The target is peptide deformylase from Spirochaetota: MKLKESKNLTLTHELIYYGHDTLRKVAEDVANIDGEVIRLIDIMYNVMYRAKGIGFAAPQIDESRRILILDLAERGEVSLELANPVIKEFSDKKEPYEEGCLSIPGISREIVRPVEILVSGVNRDGTEVELEADGLLARVIQHEVDHLNGVLFIDRLEDFERNELRPELKKIKKLNRRS

The starting nanobody, numbered sequentially rather than by an antibody scheme: QVQLVESGGGLVQPGGSLRLSCVASGFTGSFGFLRLMGWFRQAPGKEREGLSRISGSDGSDTSYSDSVKGRFTISRDNAKNTVYLQMNSLKPEDTAVYYCARFRIFDWLTPGNAYWGQGTQVTVSS

Folding the sequences together gives this model.
Amino acid sequence: MKLKESKNLTLTHELIYYGHDTLRKVAEDVANIDGEVIRLIDIMYNVMYRAKGIGFAAPQIDESRRILILDLAERGEVSLELANPVIKEFSDKKEPYEEGCLSIPGISREIVRPVEILVSGVNRDGTEVELEADGLLARVIQHEVDHLNGVLFIDRLEDFERNELRPELKKIKKLNRRS
Amino acid sequence: QVQLVESGGGLVQPGGSLRLSCVASGFTGSFGFLRLMGWFRQAPGKEREGLSRISGSDGSDTSYSDSVKGRFTISRDNAKNTVYLQMNSLKPEDTAVYYCARFRIFDWLTPGNAYWGQGTQVTVSS
């Protein structure tokens, strides 16, 4: 049935998992916030909410573009979209936080990152924005910007920790072949 | 708690200069005392207008609205917890209450989540 053609567009993008080549690419800059980009952002939100995530990057649905989204409203924080995000400054102070990734299901580990960042980008309205982020907001932005640079949170683990994950990562890689 | 106190306003003749100060206190975090800050103004019967923005740990990232570019300079002194607005070549249309503000998110069109000072009056007339 084709009662809702926009729904068909949202069904054409699926979450991809560890081992998929797109997660290792450096994503391309977005030239304009046009209708195609807005539809992509809407798809990203749908996939993120279905998977019960709080942050998401376009490469996670096989779109190698520099777009991230986050929704921390239930945590008393902001929700926003950033195209072409640039982290302009990182704090010297760092702390561990247990991170997980929708593209690496069932795995979480403590990752040490700066506690505050200054970041700029373009929102879905096409407006340039700049923000100071701390706490969970800073954590999520850094995690999602890594995705845009082909970096996964497990890359930030020590070798022995990453080696412990190898059997589980092998199983996760197989999820990409289930279509 | 965050507090911002402006000073340095007053009466000045057209073509004159003033330097506004904004002393800030109560900030937390690791980027030092001075954060994403800006100057705005509001003339009677008009909407509040953004003038200038300063950010970055060394204060080197600045920008200006077209109405003041070339005449106004934003700067700061981290040791004194103070942001400045040097206003040169003042015109009668610069008459307004001037506010400093601290932002989590700065957007020229819709500056939200800001802490505002009480303002300082600037009057440009002969």

All structures and binding outcomes described here come from computational prediction, not from measurement.

The first variant is R35D/F106Y. In the starting design, R35 of CDR1 rests against target E132, and F106 of CDR3 pairs its backbone with that of target E130. Computed binding goes down sharply, and no reliable pose emerges. An aspartate facing a glutamate suggests charge repulsion, though the two edits are not separated.

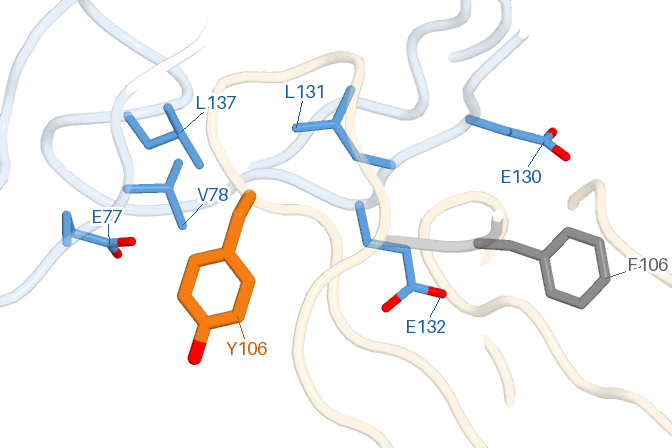
F106Y laid onto the earlier design's pose near target E130, L131 and E132, with the old side chain gray, the new one orange and target residues blue. Throughout, dashed lines are the polar contacts of just the one model drawn; a bond that most other predictions lack is treated as absent in the text.

The start remains the working design, and R104L/F106I changes its CDR3. R104 forms a salt bridge with target E77 and a backbone hydrogen bond with target E132, alongside the backbone bond from F106. Predicted binding is weaker, with the binder's placement uncertain. Leucine cannot form the salt bridge, which may account for part of the loss.

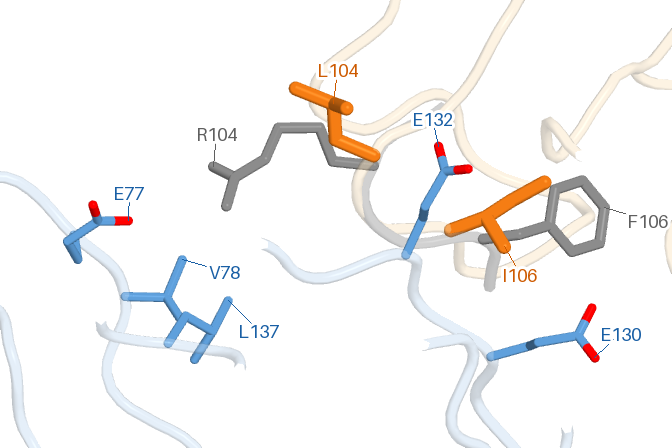
R104L/F106I with target E77, V78, E130 and E132.

L36D/F106V pairs another replacement of F106 with an edit to L36, which lies against target E130 and L131. This variant comes out far behind in the prediction and has no dependable pose. Aspartate probably fits poorly between an acid and a hydrophobic residue.

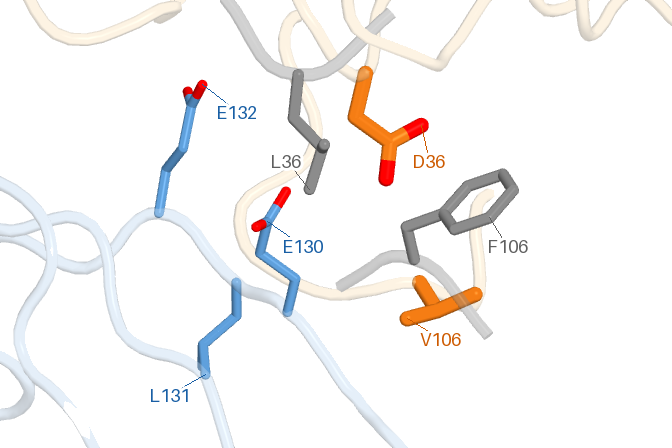
L36D/F106V beside target E130, L131 and E132.

In F31L/D107Y, the outgoing phenylalanine touches target S91 and E116, and the aspartate touches target V129. The pair is predicted to destabilize the complex. The new contacts are unresolved, but leucine may cover less of the target than the aromatic ring does.

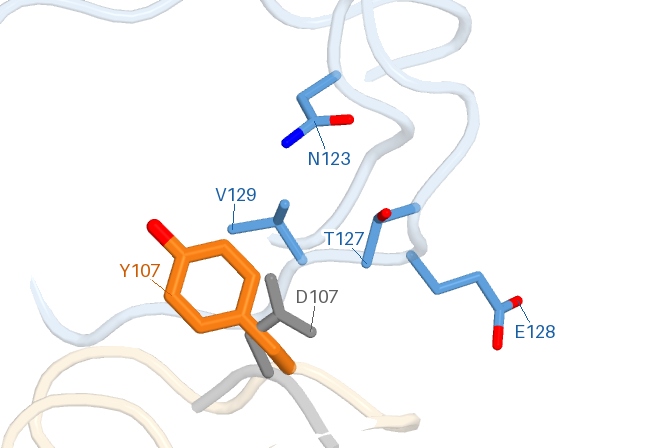
D107Y near target T127, E128 and V129.

L36I/F106R alters the leucine lying on target E130 and L131, along with the phenylalanine bonded to that strand's backbone. Predicted binding is much weaker, and no clear pose forms. Adding positive charge near an acidic surface is evidently not enough here, and isoleucine's earlier branching may spoil the fit at binder position 36.

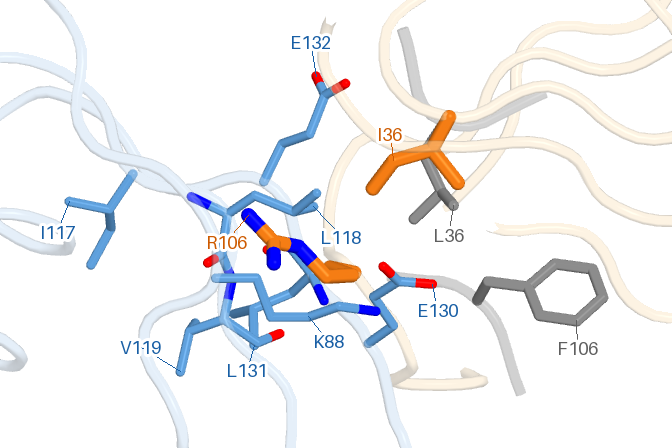
L36I/F106R laid onto the earlier pose, with target L118, E130, L131 and E132.

S55R/D107Y replaces a CDR2 serine that hydrogen-bonds to target E130 and the aspartate next to target V129. Computed binding drops steeply, leaving the docking uncertain. Arginine complements glutamate in charge, but may be too long for the space serine occupies.

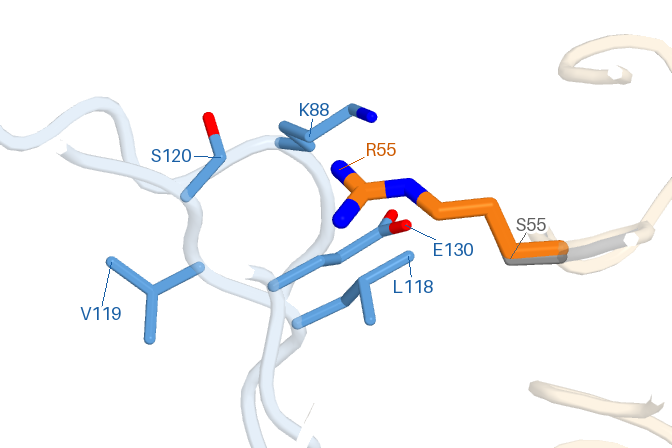
S55R superimposed on the earlier pose, near target K88, L118 and E130.

Next comes S57K/R102M. S57 hydrogen-bonds to target E89, partly through backbone, while R102 forms a salt bridge with target E132. The prediction puts this variant far behind, without a trustworthy pose. Methionine gives up the charge pair, and lysine probably cannot reproduce serine's short-range bonding.

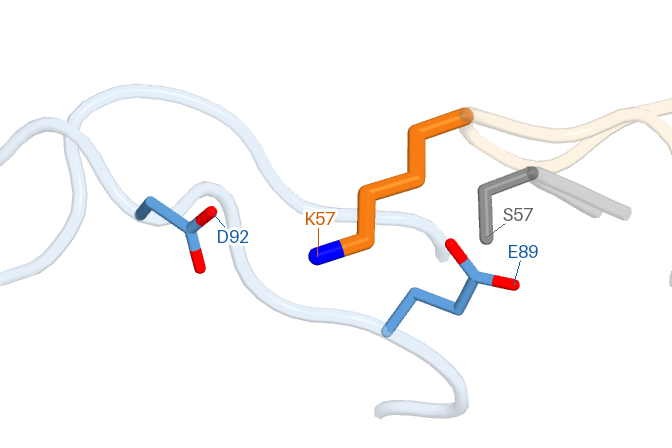
S57K with target E89 and D92.

G29N/F31M stays within CDR1, where G29 grazes target E116 and F31 lies against target S91 and E116. Computed binding goes down, and the interface is poorly defined. The loop may need glycine's backbone freedom, or flexible methionine may be a poor substitute for a flat ring.

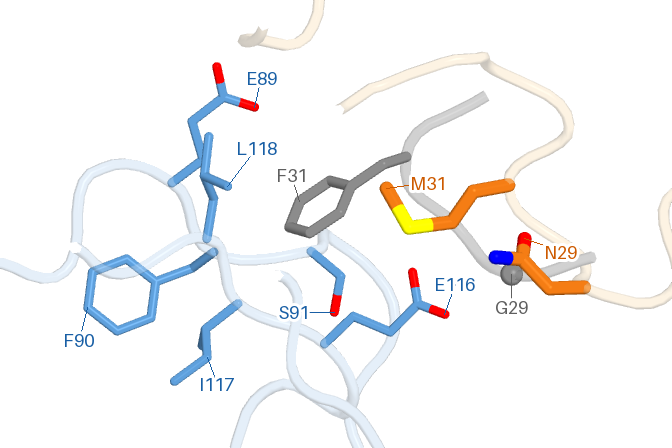
G29N/F31M laid onto the earlier pose, with target F90, S91, E116 and I117.

D61N/F106N introduces two asparagines. D61 forms a salt bridge with target K88 but also sits near the like charge of target E130, the backbone partner of F106. The edits are predicted to destabilize the complex greatly, and no pose is convincing. Losing the salt bridge may cost more than relieving the repulsion gains, although F106N could also be responsible.

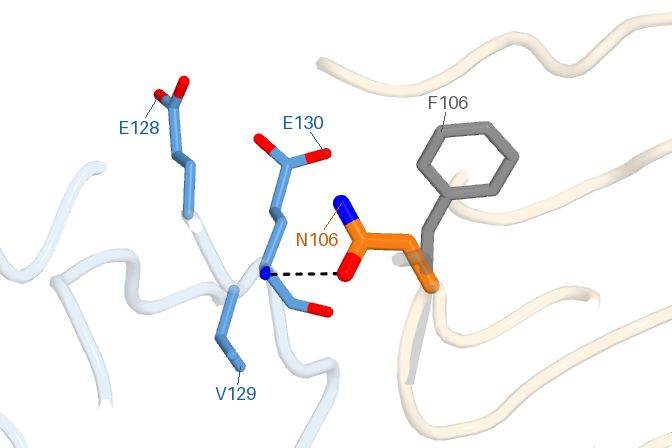
F106N beside target E128, V129 and E130.

S55Y/S57T enlarges the serines that hydrogen-bond to target E130 and E89, respectively. Predicted binding is far weaker. With no settled pose the cause is uncertain, but this part of CDR2 seems to have little room for added bulk.

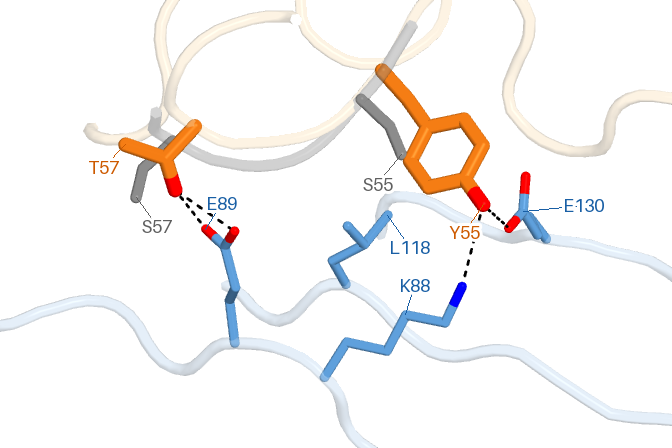
S55Y/S57T among target K88, E89, L118 and E130.

R35N/F106R removes the arginine lying against target E132 and places one at the position paired with target E130. Computed binding falls a long way, and the binder cannot be placed reliably. A plausible reading is that the location of a positive charge matters more than the net charge.

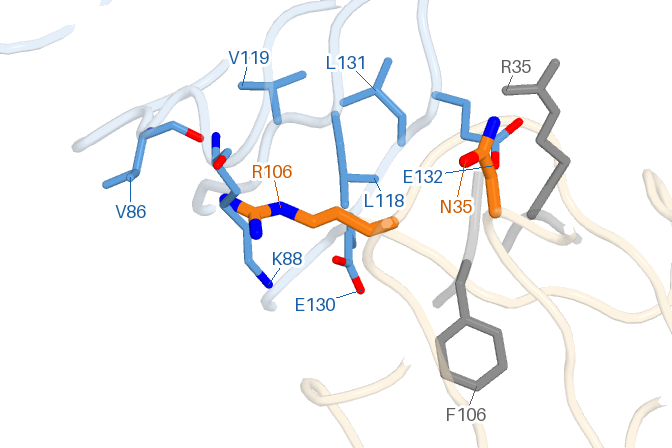
R35N/F106R superimposed on the earlier pose, with target L118, E130 and E132.

L36T/D107Y changes the leucine in contact with target E130 and L131 and the aspartate in contact with target V129. It comes out far behind in the prediction, with its contacts undetermined. Threonine is shorter and more polar than leucine, so it may leave the target strand poorly covered.

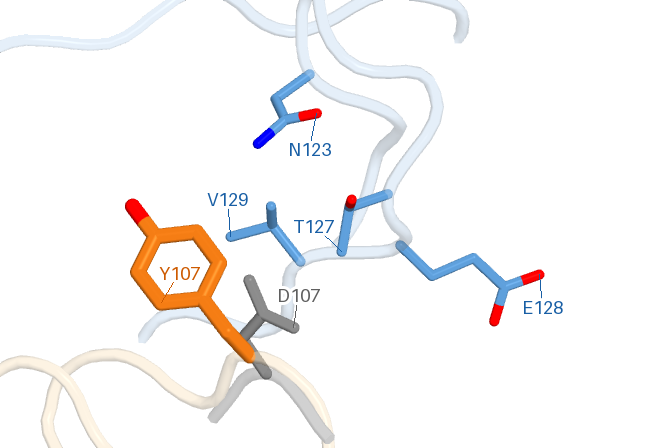
D107Y with target N123, T127, E128 and V129.

F106Y/W108G adds a hydroxyl to the residue paired with target E130 and removes a tryptophan that has no consistent target contact. Predicted binding is much stronger, and this becomes the working design. Y106 keeps the backbone bond and G108 gains no steady partner, so the contacts do not explain the gain. Glycine may let CDR3 settle more easily, but neither edit is tested alone. The result also points to R35D as the likelier problem in the first variant.

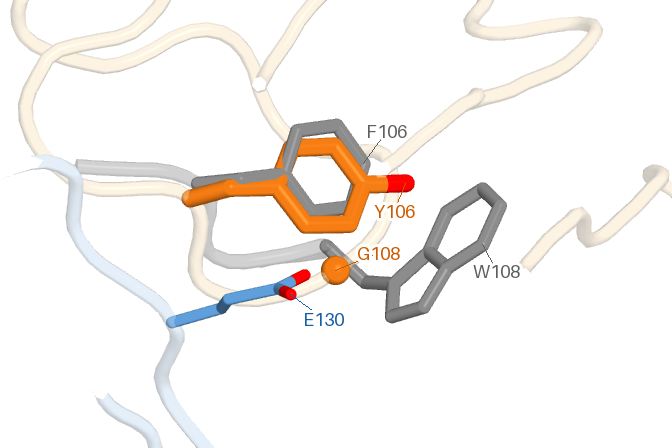
F106Y/W108G with target E130.

L34F/D107Y edits two residues at the margin of the new working design's interface: L34 brushes target E132, and D107 now only skims target T127, E128 and V129. Computed binding goes up, and both edits are carried forward. F34 remains peripheral, while Y107 rests on target V129. Elsewhere, Y106 gains packing against target E130 and S30 loses a hydrogen bond to target E116. An aromatic ring plausibly suits valine better than a carboxylate does. The earlier losses involving D107Y may therefore reflect its partner edits or the different CDR3 around it.

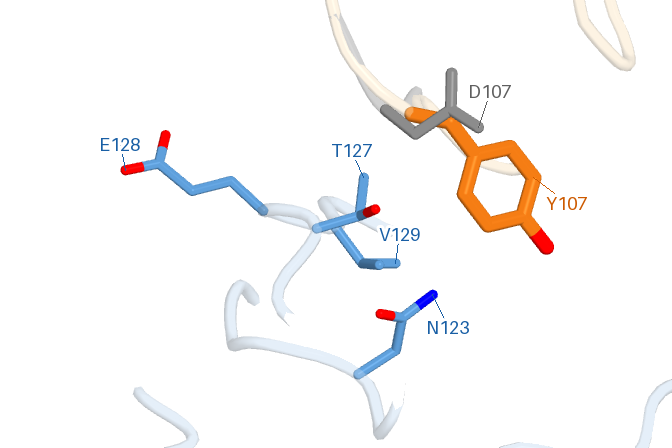
D107Y alongside target T127, E128 and V129.

S30H/G108Y puts rings in place of two small residues. S30 contacts target K93 and has a backbone hydrogen bond to target E116, while G108 just reaches target E128. The prediction shows a large drop in binding and no reliable pose. Bulk at binder position 108 may hinder the loop, as suspected for tryptophan, or histidine may crowd CDR1.

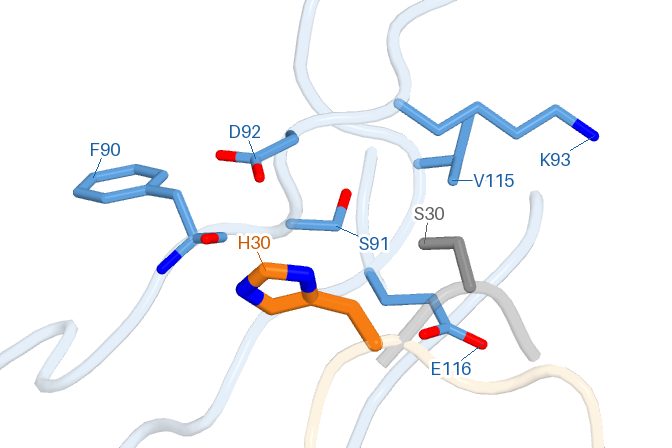
S30H near target S91, K93, V115 and E116.

R35K/L36F keeps one side chain positive and the other hydrophobic. In the working design, R35 forms a salt bridge with target E89 and lies against target L118 and E132, while L36 covers target E130 and L131. Both have backbone hydrogen bonds to target E132. The pair is predicted to destabilize the complex severely. K35 keeps the salt bridge and backbone bond but loses target L118, whereas F36 adds packing on target L118 and E132 but loses its backbone bond.

The effects spread further. S55 loses its hydrogen bonds to target K88 and E130, although R53 escapes the like charge of that lysine, R104 gains a salt bridge with target D134, and I105 reaches target L80 and V129. The edits seem to shift the binder, with the added contacts failing to repay the lost hydrogen bonds.

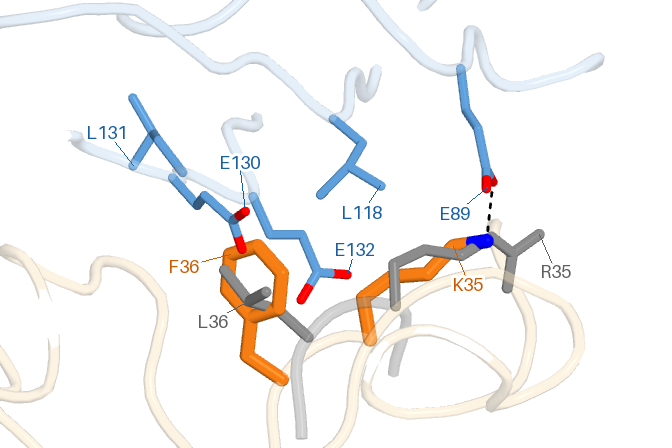
R35K/L36F with target E89, L118, E130, L131 and E132.

F34L/Y106M restores leucine where F34 lightly touches target E132, and replaces the tyrosine that both lies against target E130 and bonds to its backbone. Predicted binding is weaker. M106 keeps the backbone bond without the packing, and L34 has no lasting contact. I105 trades target V78 for V129, S30 regains its hydrogen bond to target E116, and G108 pairs with the backbone of target E128. Losing one or both rings apparently outweighs these gains.

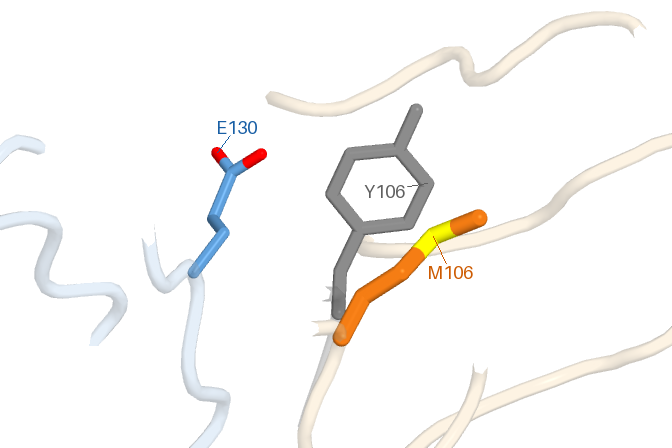
Y106M beside target E130.

G29D/S57G changes the glycine at the edge of target E116 and the serine hydrogen-bonded to target E89. Computed binding goes down heavily, with no well-defined pose. Aspartate may be repelled by the nearby glutamate or restrict the loop, and glycine lacks serine's hydroxyl.

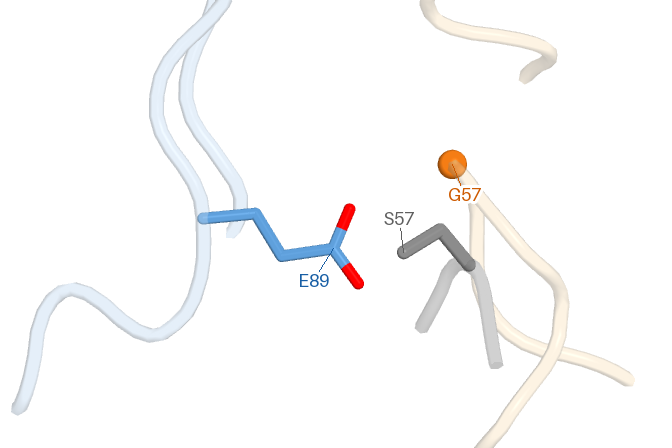
S57G with target E89.

The best design of the series carries L34F/F106Y/D107Y/W108G. It comes out far ahead of the start in the prediction and has a confidently modelled interface.

Its sequence is: QVQLVESGGGLVQPGGSLRLSCVASGFTGSFGFFRLMGWFRQAPGKEREGLSRISGSDGSDTSYSDSVKGRFTISRDNAKNTVYLQMNSLKPEDTAVYYCARFRIYYGLTPGNAYWGQGTQVTVSS

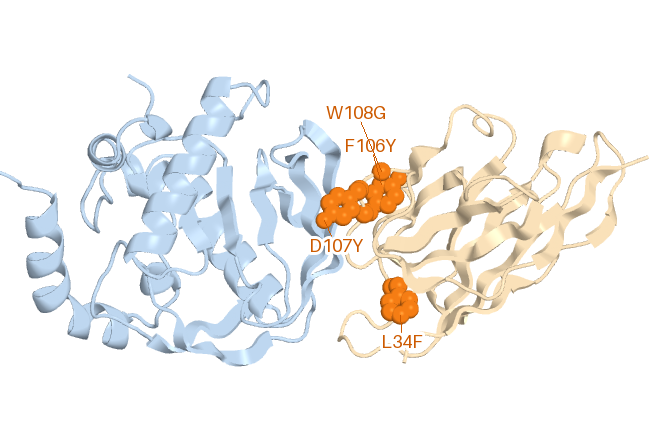
The whole final complex, with the target pale blue, the binder pale orange and the side chains that differ from the start as orange spheres.

The predictions favor a binder that pairs its CDR3 backbone with an acidic target strand, through binder R104 and Y106 opposite target E132 and E130. Well-placed charges surround this pairing: binder R53, R102, R104 and R35 meet target E130, E132, E77 and E89, respectively, and binder D61 meets target K88. For packing, the favored binder has phenylalanine at 31, leucine at 36, isoleucine at 105 and tyrosines at 106 and 107, with a peripheral phenylalanine at 34. It keeps small hydrogen-bonding serines at 30, 55 and 57, and glycines at 29 and 108.

The predictions disfavor acids at binder positions 29, 35 and 36, bulk at the small positions, and removal of the salt bridges. Even the conservative R35K/L36F fares poorly. Because every variant combines two edits, each preference for a single position remains an inference.